Designing an antibody Fv against a DUF6129 domain-containing protein

An aspartate in a short helix, with another aspartate three residues before it and a glutamate three residues after, marked the site on the target, a DUF6129 domain-containing protein from Hyphomicrobiales. Beside this acidic stretch lay a patch rich in valine and isoleucine.

The target sequence was: MTVNSNDLAEIGKELTAAGVDGALFATLRGRFPHLSWTRCDASDVVEEPFQTIGGFDLHLIDTRDHCVHIVSDPEHATGIILATRSATA

The starting Fv was: VH: QVQLVESGGGVVQPGRSLRLSCAASGFTISDHNMHWVRQAPGKGLEWVAVIYIFNGKTYSVDSVKGRFTISRDNSKNTLFLQMNSLRAEDTAVYYCAKKGGYDEEDRGGLVWGQGTTVTVSS VL: QSVLTQPPSVSAAPGQKVTISCSGSSSNIGAYNASWYQQLPGTAPKLLIYDNSKRPSGIPDRFSGSKSGTSTTLGITGLQTGDEADYYCGTSDKSLKGYVFGGGTKLTVL

The predicted pose of the binder on its target:
């Protein structure tokens, strides 16, 4: 149910390899259907990202109460926010 | 169709309170960062406050901290701005604004209501 | 004093081109995508450009946007008298955890 280290490694590979297009999110949902997936803009999230990779900020979330809660510990995370960063920082 | 309709403005004396409302339709208010922005007569736009989608945390411009509180009622799809201890410099048109995010159009930008006027005058 | 810096006014003749600059910092334009807003006299602001260079539906392609470093620029070609308005740049700010605007630029079409 929670995010494990293999999931994080595979997600990182996908984000590093992927071009910036709308298919990336659908691909990640399809490959990791056991995780909850949310996408947004990086400016929508005030918390520091768990990881920044490939033009995205990753945030860990717990959705067990049917609300999105940002968490810092993978052992409490059931999902991922994929937040798009600005193309030029 | 996205609509934002502000209400609750009026003329009040300094030190008094007002509560502004923003009725949202065409989208779910809790799916977006929501803002209040004001414009004093003849002046530019000034950001006032935000409520964040994921954690419900709120932030505001320093000049209103401790006096203004942004909040929302998700069951009514309505945003609020509680304004206490009003001052003459708070006189402005107050706009409700939705930050785009999940729609391919308007992503990252603000979509605005029509505004409601607050005049603080003795 | 606005967080982002814009010229207070610009002008040009009908059919001509103008650009409006907007200068920020690493905590705002340098970190996040920029937007531009048009405010016609007596009306609410309207989203003109988002994500640095994209146009919402209904905005003609004679309006353009770009971003470089900590600055963003609005371009308007084929100027029309109906373009007379105040123009604002805006973006999120990492330090304030909120939103910031430029001081606005009044466009006059002579």
């Amino acid at each position: 149910m929670t995010v494990n280290s293999n999931d994080l490694a595979e997600i990182g590979k996908e984000l590093t390899a992927a071009g910036v297009d709308g298919a990336l999110f659908a691909t990640l949902r399809g490959r990791f259907p056991h995780l909850s997936w949310t996408r947004c803009d990086a400016s929508d999230v005030v918390e520091e990202p768990f990881q920044t990779i490939g033009g995205f900020d990753l945030h860990l979330i717990d959705t067990r109460d049917h609300c999105v809660h940002i968490v810092s510990d993978p052992e409490h995370a059931t999902g991922i926010i994929l937040a798009t960063r600005s193309a030029t920082a | 169709q996205v609509q934002l309709v502000e209400s609750g403005g009026g003329v009040v004396q300094p030190g008094r309170s007002l509560r502004l409302s923003c009725a949202a339709s065409g989208f779910t208010i809790s799916d977006h960062n929501m803002h209040w922005v004001r414009q004093a007569p003849g002046k530019g736009l000034e950001w006032v406050a935000v409520i964040y989608i994921f954690n419900g945390k709120t932030y505001s411009v320093d000049s209103v901290k401790g006096r203004f509180t942004i909040s929302r009622d998700n069951s009514k799809n309505t945003l609020f701005l509680q304004m206490n201890s009003l001052r003459a410099e708070d006189t402005a048109v107050y706009y409700c604004a939705k930050k785009g995010g999940y729609d391919e159009e308007d992503r990252g930008g603000l979509v605005w209501g029509q505004g409601t006027t607050v005049t603080v005058s003795s | 004093q606005s967080v982002l810096t814009q010229p207070p006014s610009v002008s040009a003749a009908p059919g001509q081109k103008v650009t409006i600059s907007c200068s920020g910092s690493s905590s705002n334009i340098g970190a996040y995508n920029a937007s531009w807003y048009q405010q016609l006299p007596g009306t609410a602001p309207k989203l003109l450009i988002y994500d640095n260079s994209k146009r919402p539906s209904g905005i003609p392609d004679r309006f353009s946007g770009s971003k470089s470093g900590t600055s963003t620029t609005l371009g308007i070609t084929g100027l029309q008298t109906g373009d007379e308005a105040d123009y604002y740049c805006g973006t999120s700010d990492k330090s304030l955890k909120g939103y910031v605007f430029g001081g606005g630029t009044k466009l006059t079409v002579l």

All structures and binding outcomes here were predicted by computer, and none was measured. Numbering is sequential along each chain, and antibody residues are labelled heavy or light. Each variant was built on the best design so far, called the baseline, and compared with it.

Heavy K99Y, in CDR-H3, was predicted to impair binding severely. The lysine had formed salt bridges with target D41 and D44 and a hydrogen bond to S43. Tyrosine lay against both aspartates and hydrogen-bonded to D41 and S43, but a bulky, neutral ring was apparently a poor substitute for a positive charge beside two carboxylates.

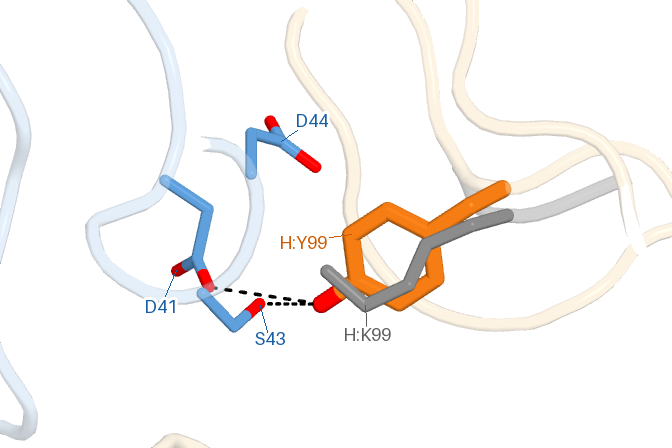
Heavy K99Y with target D41, S43 and D44, showing the old side chain in gray, the new one in orange and target residues in blue. In every panel, a dashed line is a polar contact in that particular model; the text counts only contacts that most of the models share.

With light K97W, in CDR-L3, predicted binding was essentially unchanged. Lysine and tryptophan both rested on target V46, and the larger side chain found no additional partner.

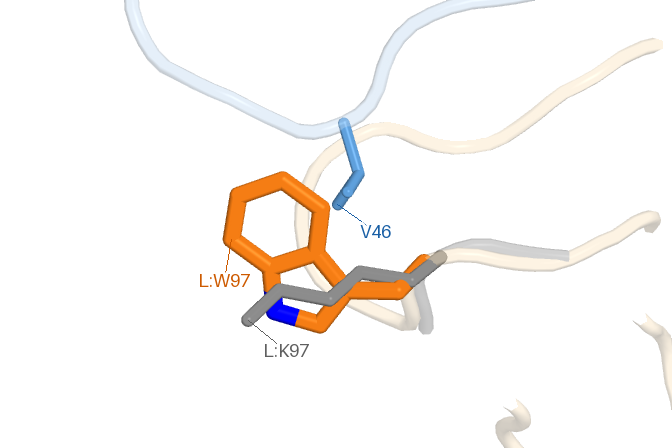
Light K97W with target V46.

Heavy N33Y, in CDR-H1, was predicted to destabilize the complex greatly. The asparagine had only grazed target S43 and D44. The variant could not be placed reliably on the target, so its contacts were unknown, although a ring may have been too large for the space beside the helix.

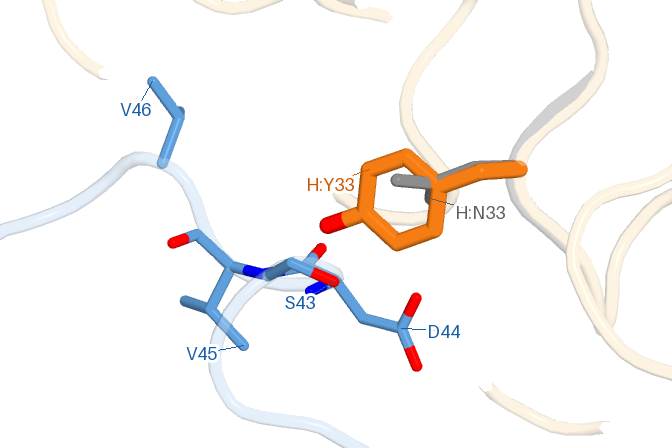
Heavy N33Y, laid onto the baseline pose, with target S43, D44, V45 and V46.

Heavy Y52G, in CDR-H2, left computed binding about level. The tyrosine had covered target D44 and V46, whereas glycine scarcely reached V46. Neighbouring contacts shifted, perhaps in compensation. Heavy F54 lost target T38 and C40, but heavy N33 gained a hydrogen bond to the target S43 backbone, and heavy N55 traded target E47 for H69 and the I70 backbone.

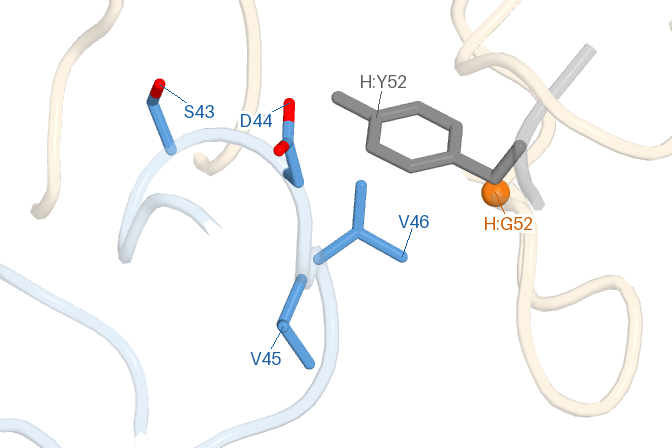
Heavy Y52G with target S43, D44, V45 and V46.

Light S92W, in CDR-L3, made little difference to predicted binding. Tryptophan turned a glancing contact with target S43 into packing. Among other shifts, heavy D103 gained a salt bridge to target R39 while heavy K99 lost its bridge to target D41, so gains and losses may have cancelled.

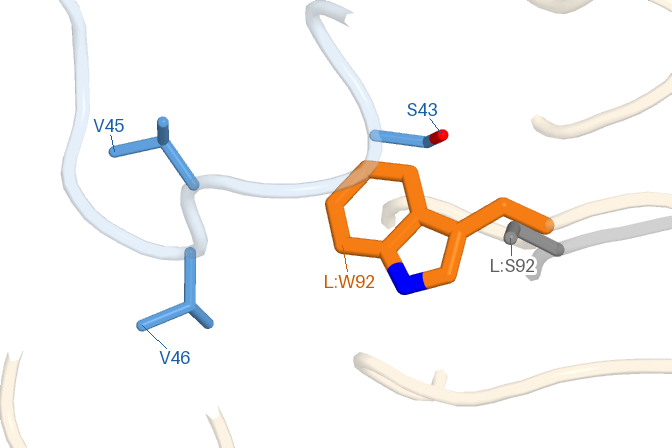
Light S92W with target S43, V45 and V46.

After light K97R, computed binding stayed much the same. Arginine kept the contact with target V46, and a salt bridge appeared between heavy D103 and target R39 without evident benefit. Lysine, tryptophan and arginine all offer a valine some hydrocarbon surface, which may be why they were interchangeable.

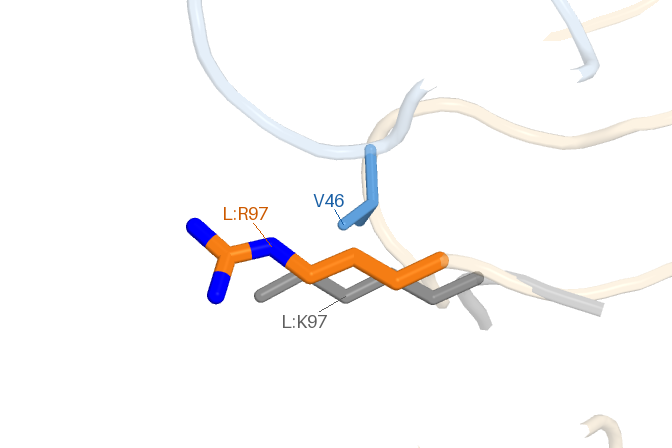
Light K97R with target V46.

Heavy K99N reduced predicted binding. The short, neutral amide hardly reached target S43 and D44 and made neither salt bridge, while heavy R107 came close to the like charge of target R39. Two neutral replacements had now fared poorly, suggesting that the position needed lysine's charge and reach.

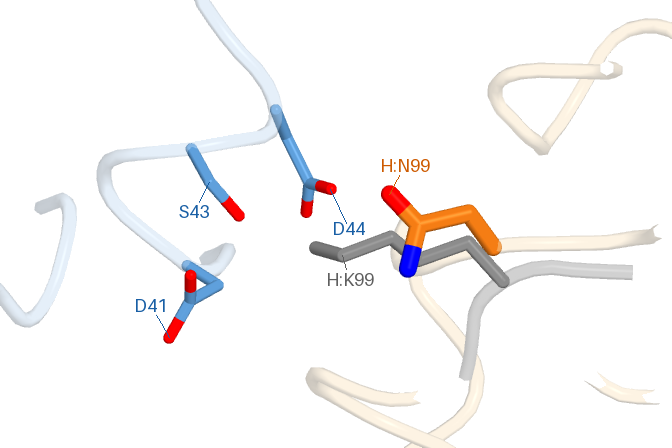
Heavy K99N with target D41, S43 and D44.

Light K54N, in CDR-L2, was predicted to improve binding, and this variant became the baseline. Neither side chain made a lasting contact with the target. Elsewhere, heavy Y52 gained packing against target V45 and heavy R107 against target D41, while heavy K99 exchanged its bridge to D41 for a hydrogen bond to the target S43 backbone. The effect was presumably indirect, and the contacts did not establish its cause.

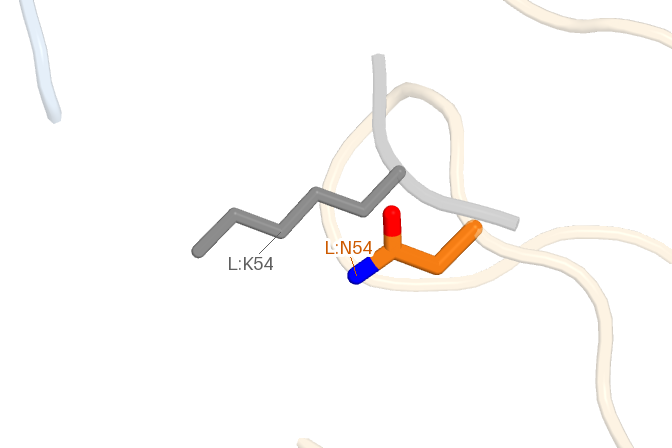
Light K54N, with no target residue close enough to draw.

Heavy G108R, in CDR-H3, had no appreciable effect on predicted binding. Glycine had brushed target D41, but arginine found no steady partner, and other contacts were both gained and lost. Merely adding positive charge near the acidic stretch seemed insufficient.

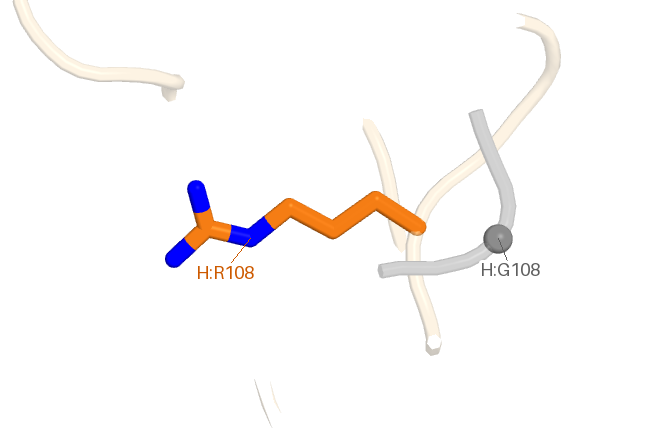
Heavy G108R, with no target residue close enough to draw.

With heavy R107Q, computed binding went down. The arginine had lain against target D41 and formed a salt bridge with it, whereas glutamine held no steady contact. Heavy K99 also lost its hydrogen bonds to target S43. Because that lysine no longer bridged to D41 in the baseline, the arginine had probably become the aspartate's main charge partner.

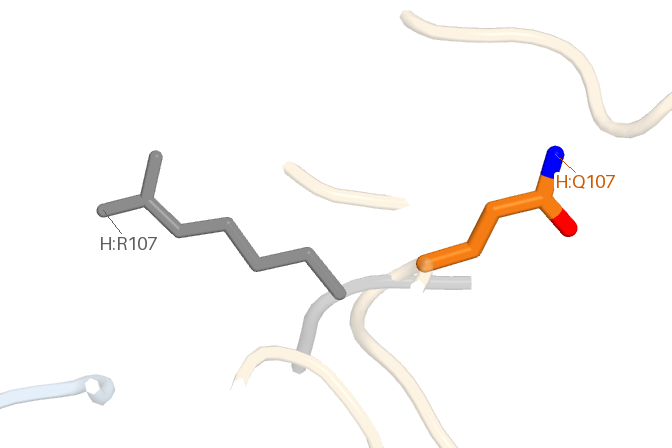
Heavy R107Q, with the old binder laid onto the new pose and no target residue close enough to draw.

Heavy Y102H, in CDR-H3, left predicted binding about where it was. Histidine preserved the packing against target R39 and C40 and replaced packing against T84 with a hydrogen bond. Either flat ring appeared able to cover this strand surface.

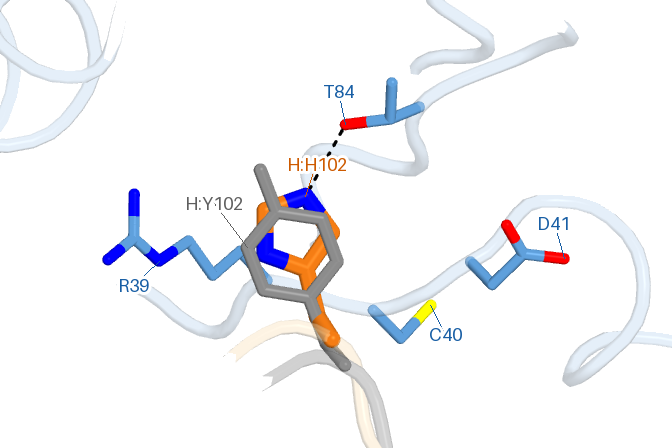
Heavy Y102H with target R39, C40, D41 and T84.

Heavy I29L and heavy N55Q together were predicted to stabilize the complex, and both entered the baseline. Heavy position 29, in CDR-H1, had no steady target contact before or after. In CDR-H2, glutamine kept the asparagine's hydrogen bond to target E47 and, being one methylene longer, also packed against H69 and I70 and hydrogen-bonded to the I70 backbone. That reach offered a plausible explanation, but neither substitution was tested alone.

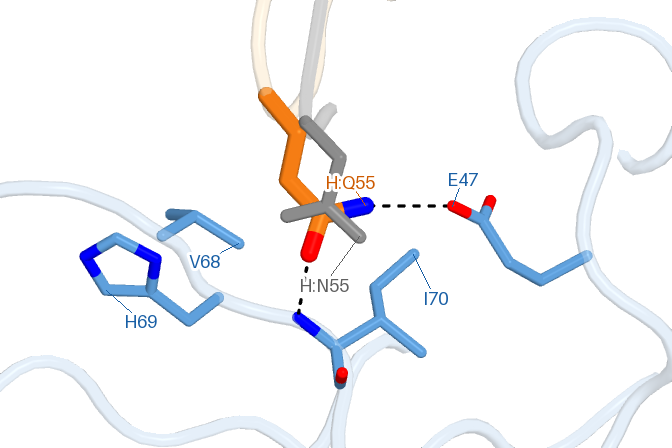
Heavy N55Q with target E47, V68, H69 and I70.

Heavy Y52F and heavy K99Q together were predicted to impair binding. Phenylalanine retained the tyrosine's packing against target D44, V45 and V46. Glutamine lost the lysine's salt bridge to target D44 and its hydrogen bond to S43. The lost charge fitted the earlier results at heavy position 99, although the pair did not separate the two effects.

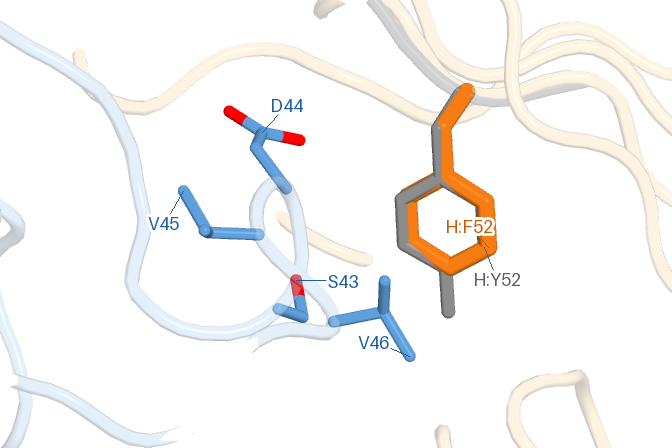
Heavy Y52F with target S43, D44, V45 and V46.

With heavy Y52W, predicted binding was effectively unchanged. Tryptophan added target S43 to the existing contacts with D44, V45 and V46. Since glycine had also been tolerated on an earlier baseline, side-chain size seemed to matter little here.

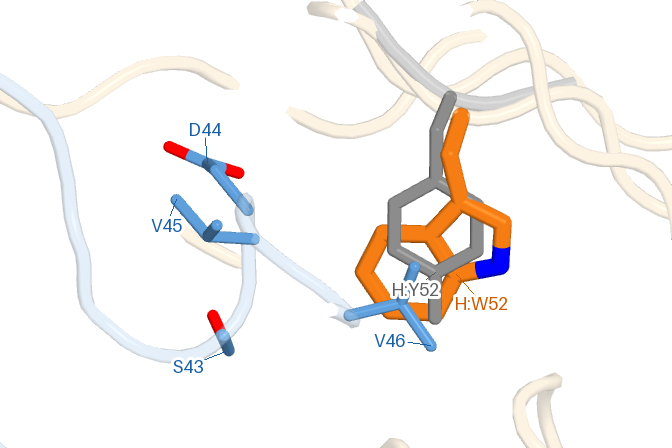
Heavy Y52W with target S43, D44, V45 and V46.

Heavy I53K, in CDR-H2, sent computed binding up and was carried forward. Isoleucine had set a nonpolar side chain against target D44. Lysine kept that packing and added a salt bridge, probably a better match for the carboxylate. Elsewhere, heavy N33 gained a hydrogen bond to the D44 backbone, heavy K57 packed against target E47, and heavy D103 paired with target R39.

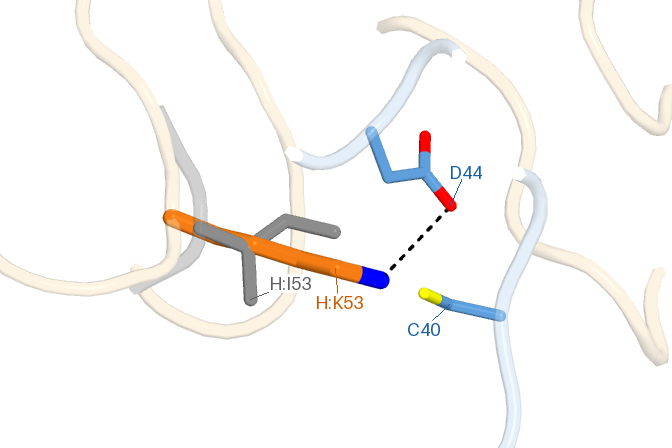
Heavy I53K with target C40 and D44.

Heavy F54M, in CDR-H2, sharply reduced predicted binding. The phenyl ring had spanned target T38, C40, V45, V68 and I81, whereas methionine reached only V68, I70 and I81. Hydrophobicity alone was apparently not enough, and a broad, rigid ring seemed to fill this patch better than a narrow, flexible chain.

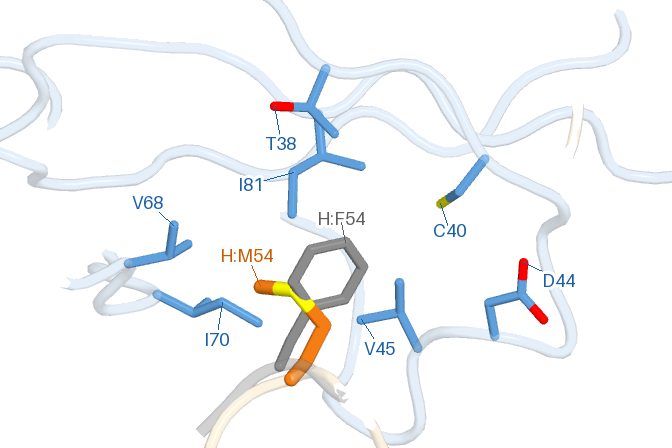
Heavy F54M with target T38, C40, D44, V45, V68, I70 and I81.

Heavy Q55W was predicted to destabilize the complex. Tryptophan spread across target E47, I61, V68, H69, I70 and I81 and hydrogen-bonded to the V68 backbone. However, the glutamine's hydrogen bonds to E47 and the I70 backbone disappeared, and heavy F54 lost its contact with target V68. The wider coverage seemingly did not repay those losses.

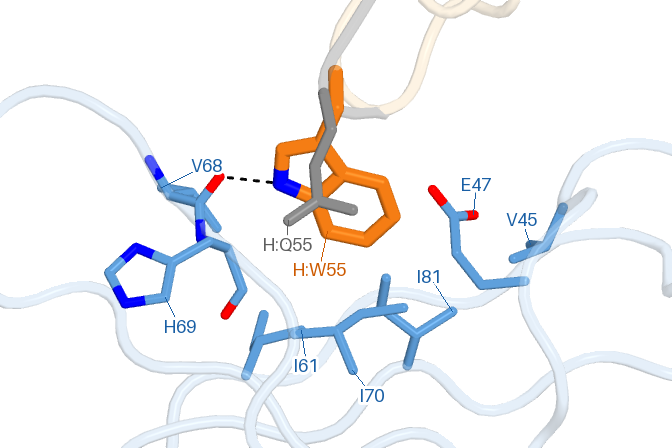
Heavy Q55W with target V45, E47, I61, V68, H69, I70 and I81.

The best design overall carried light K54N and heavy I29L, I53K and N55Q. Its predicted binding was greatly improved over the starting Fv, and its interface was modelled with confidence.

Its sequence was: VH: QVQLVESGGGVVQPGRSLRLSCAASGFTLSDHNMHWVRQAPGKGLEWVAVIYKFQGKTYSVDSVKGRFTISRDNSKNTLFLQMNSLRAEDTAVYYCAKKGGYDEEDRGGLVWGQGTTVTVSS VL: QSVLTQPPSVSAAPGQKVTISCSGSSSNIGAYNASWYQQLPGTAPKLLIYDNSNRPSGIPDRFSGSKSGTSTTLGITGLQTGDEADYYCGTSDKSLKGYVFGGGTKLTVL

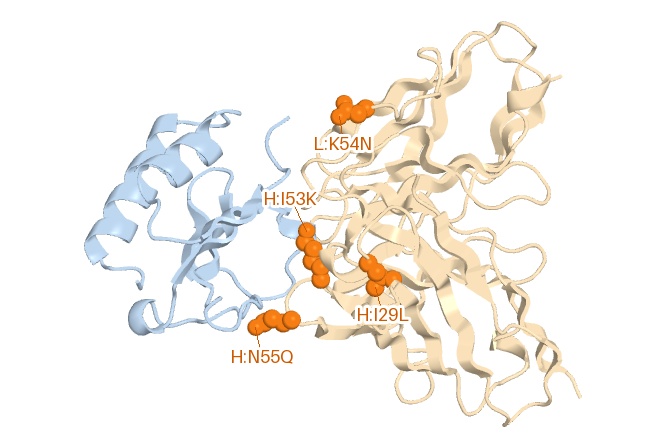
The whole final complex, with the target in pale blue, the binder in pale orange and side chains that differ from the start as orange spheres.

The predictions favored, above all, long positive side chains placed to meet the target's aspartates, and an aromatic ring on its hydrophobic patch. Heavy K53 and K99 paired with target D44, heavy R107 paired with target D41, and heavy F54 covered the patch around target C40, V45, V68 and I81. Beside that ring, they favored an amide at heavy position 55, where glutamine bonded to both target E47 and the I70 backbone, though its gain was seen only together with heavy I29L. Asparagine was preferred at light position 54 for reasons the contacts left open.

Heavy positions 52, 102 and 108 and light positions 92 and 97 tolerated the single substitutions tried, and extra bulk there brought no predicted gain. The changes to avoid, by these predictions, were neutral replacements for heavy K99 or R107, a flexible chain in place of the heavy F54 ring, and large aromatics at heavy positions 33 and 55.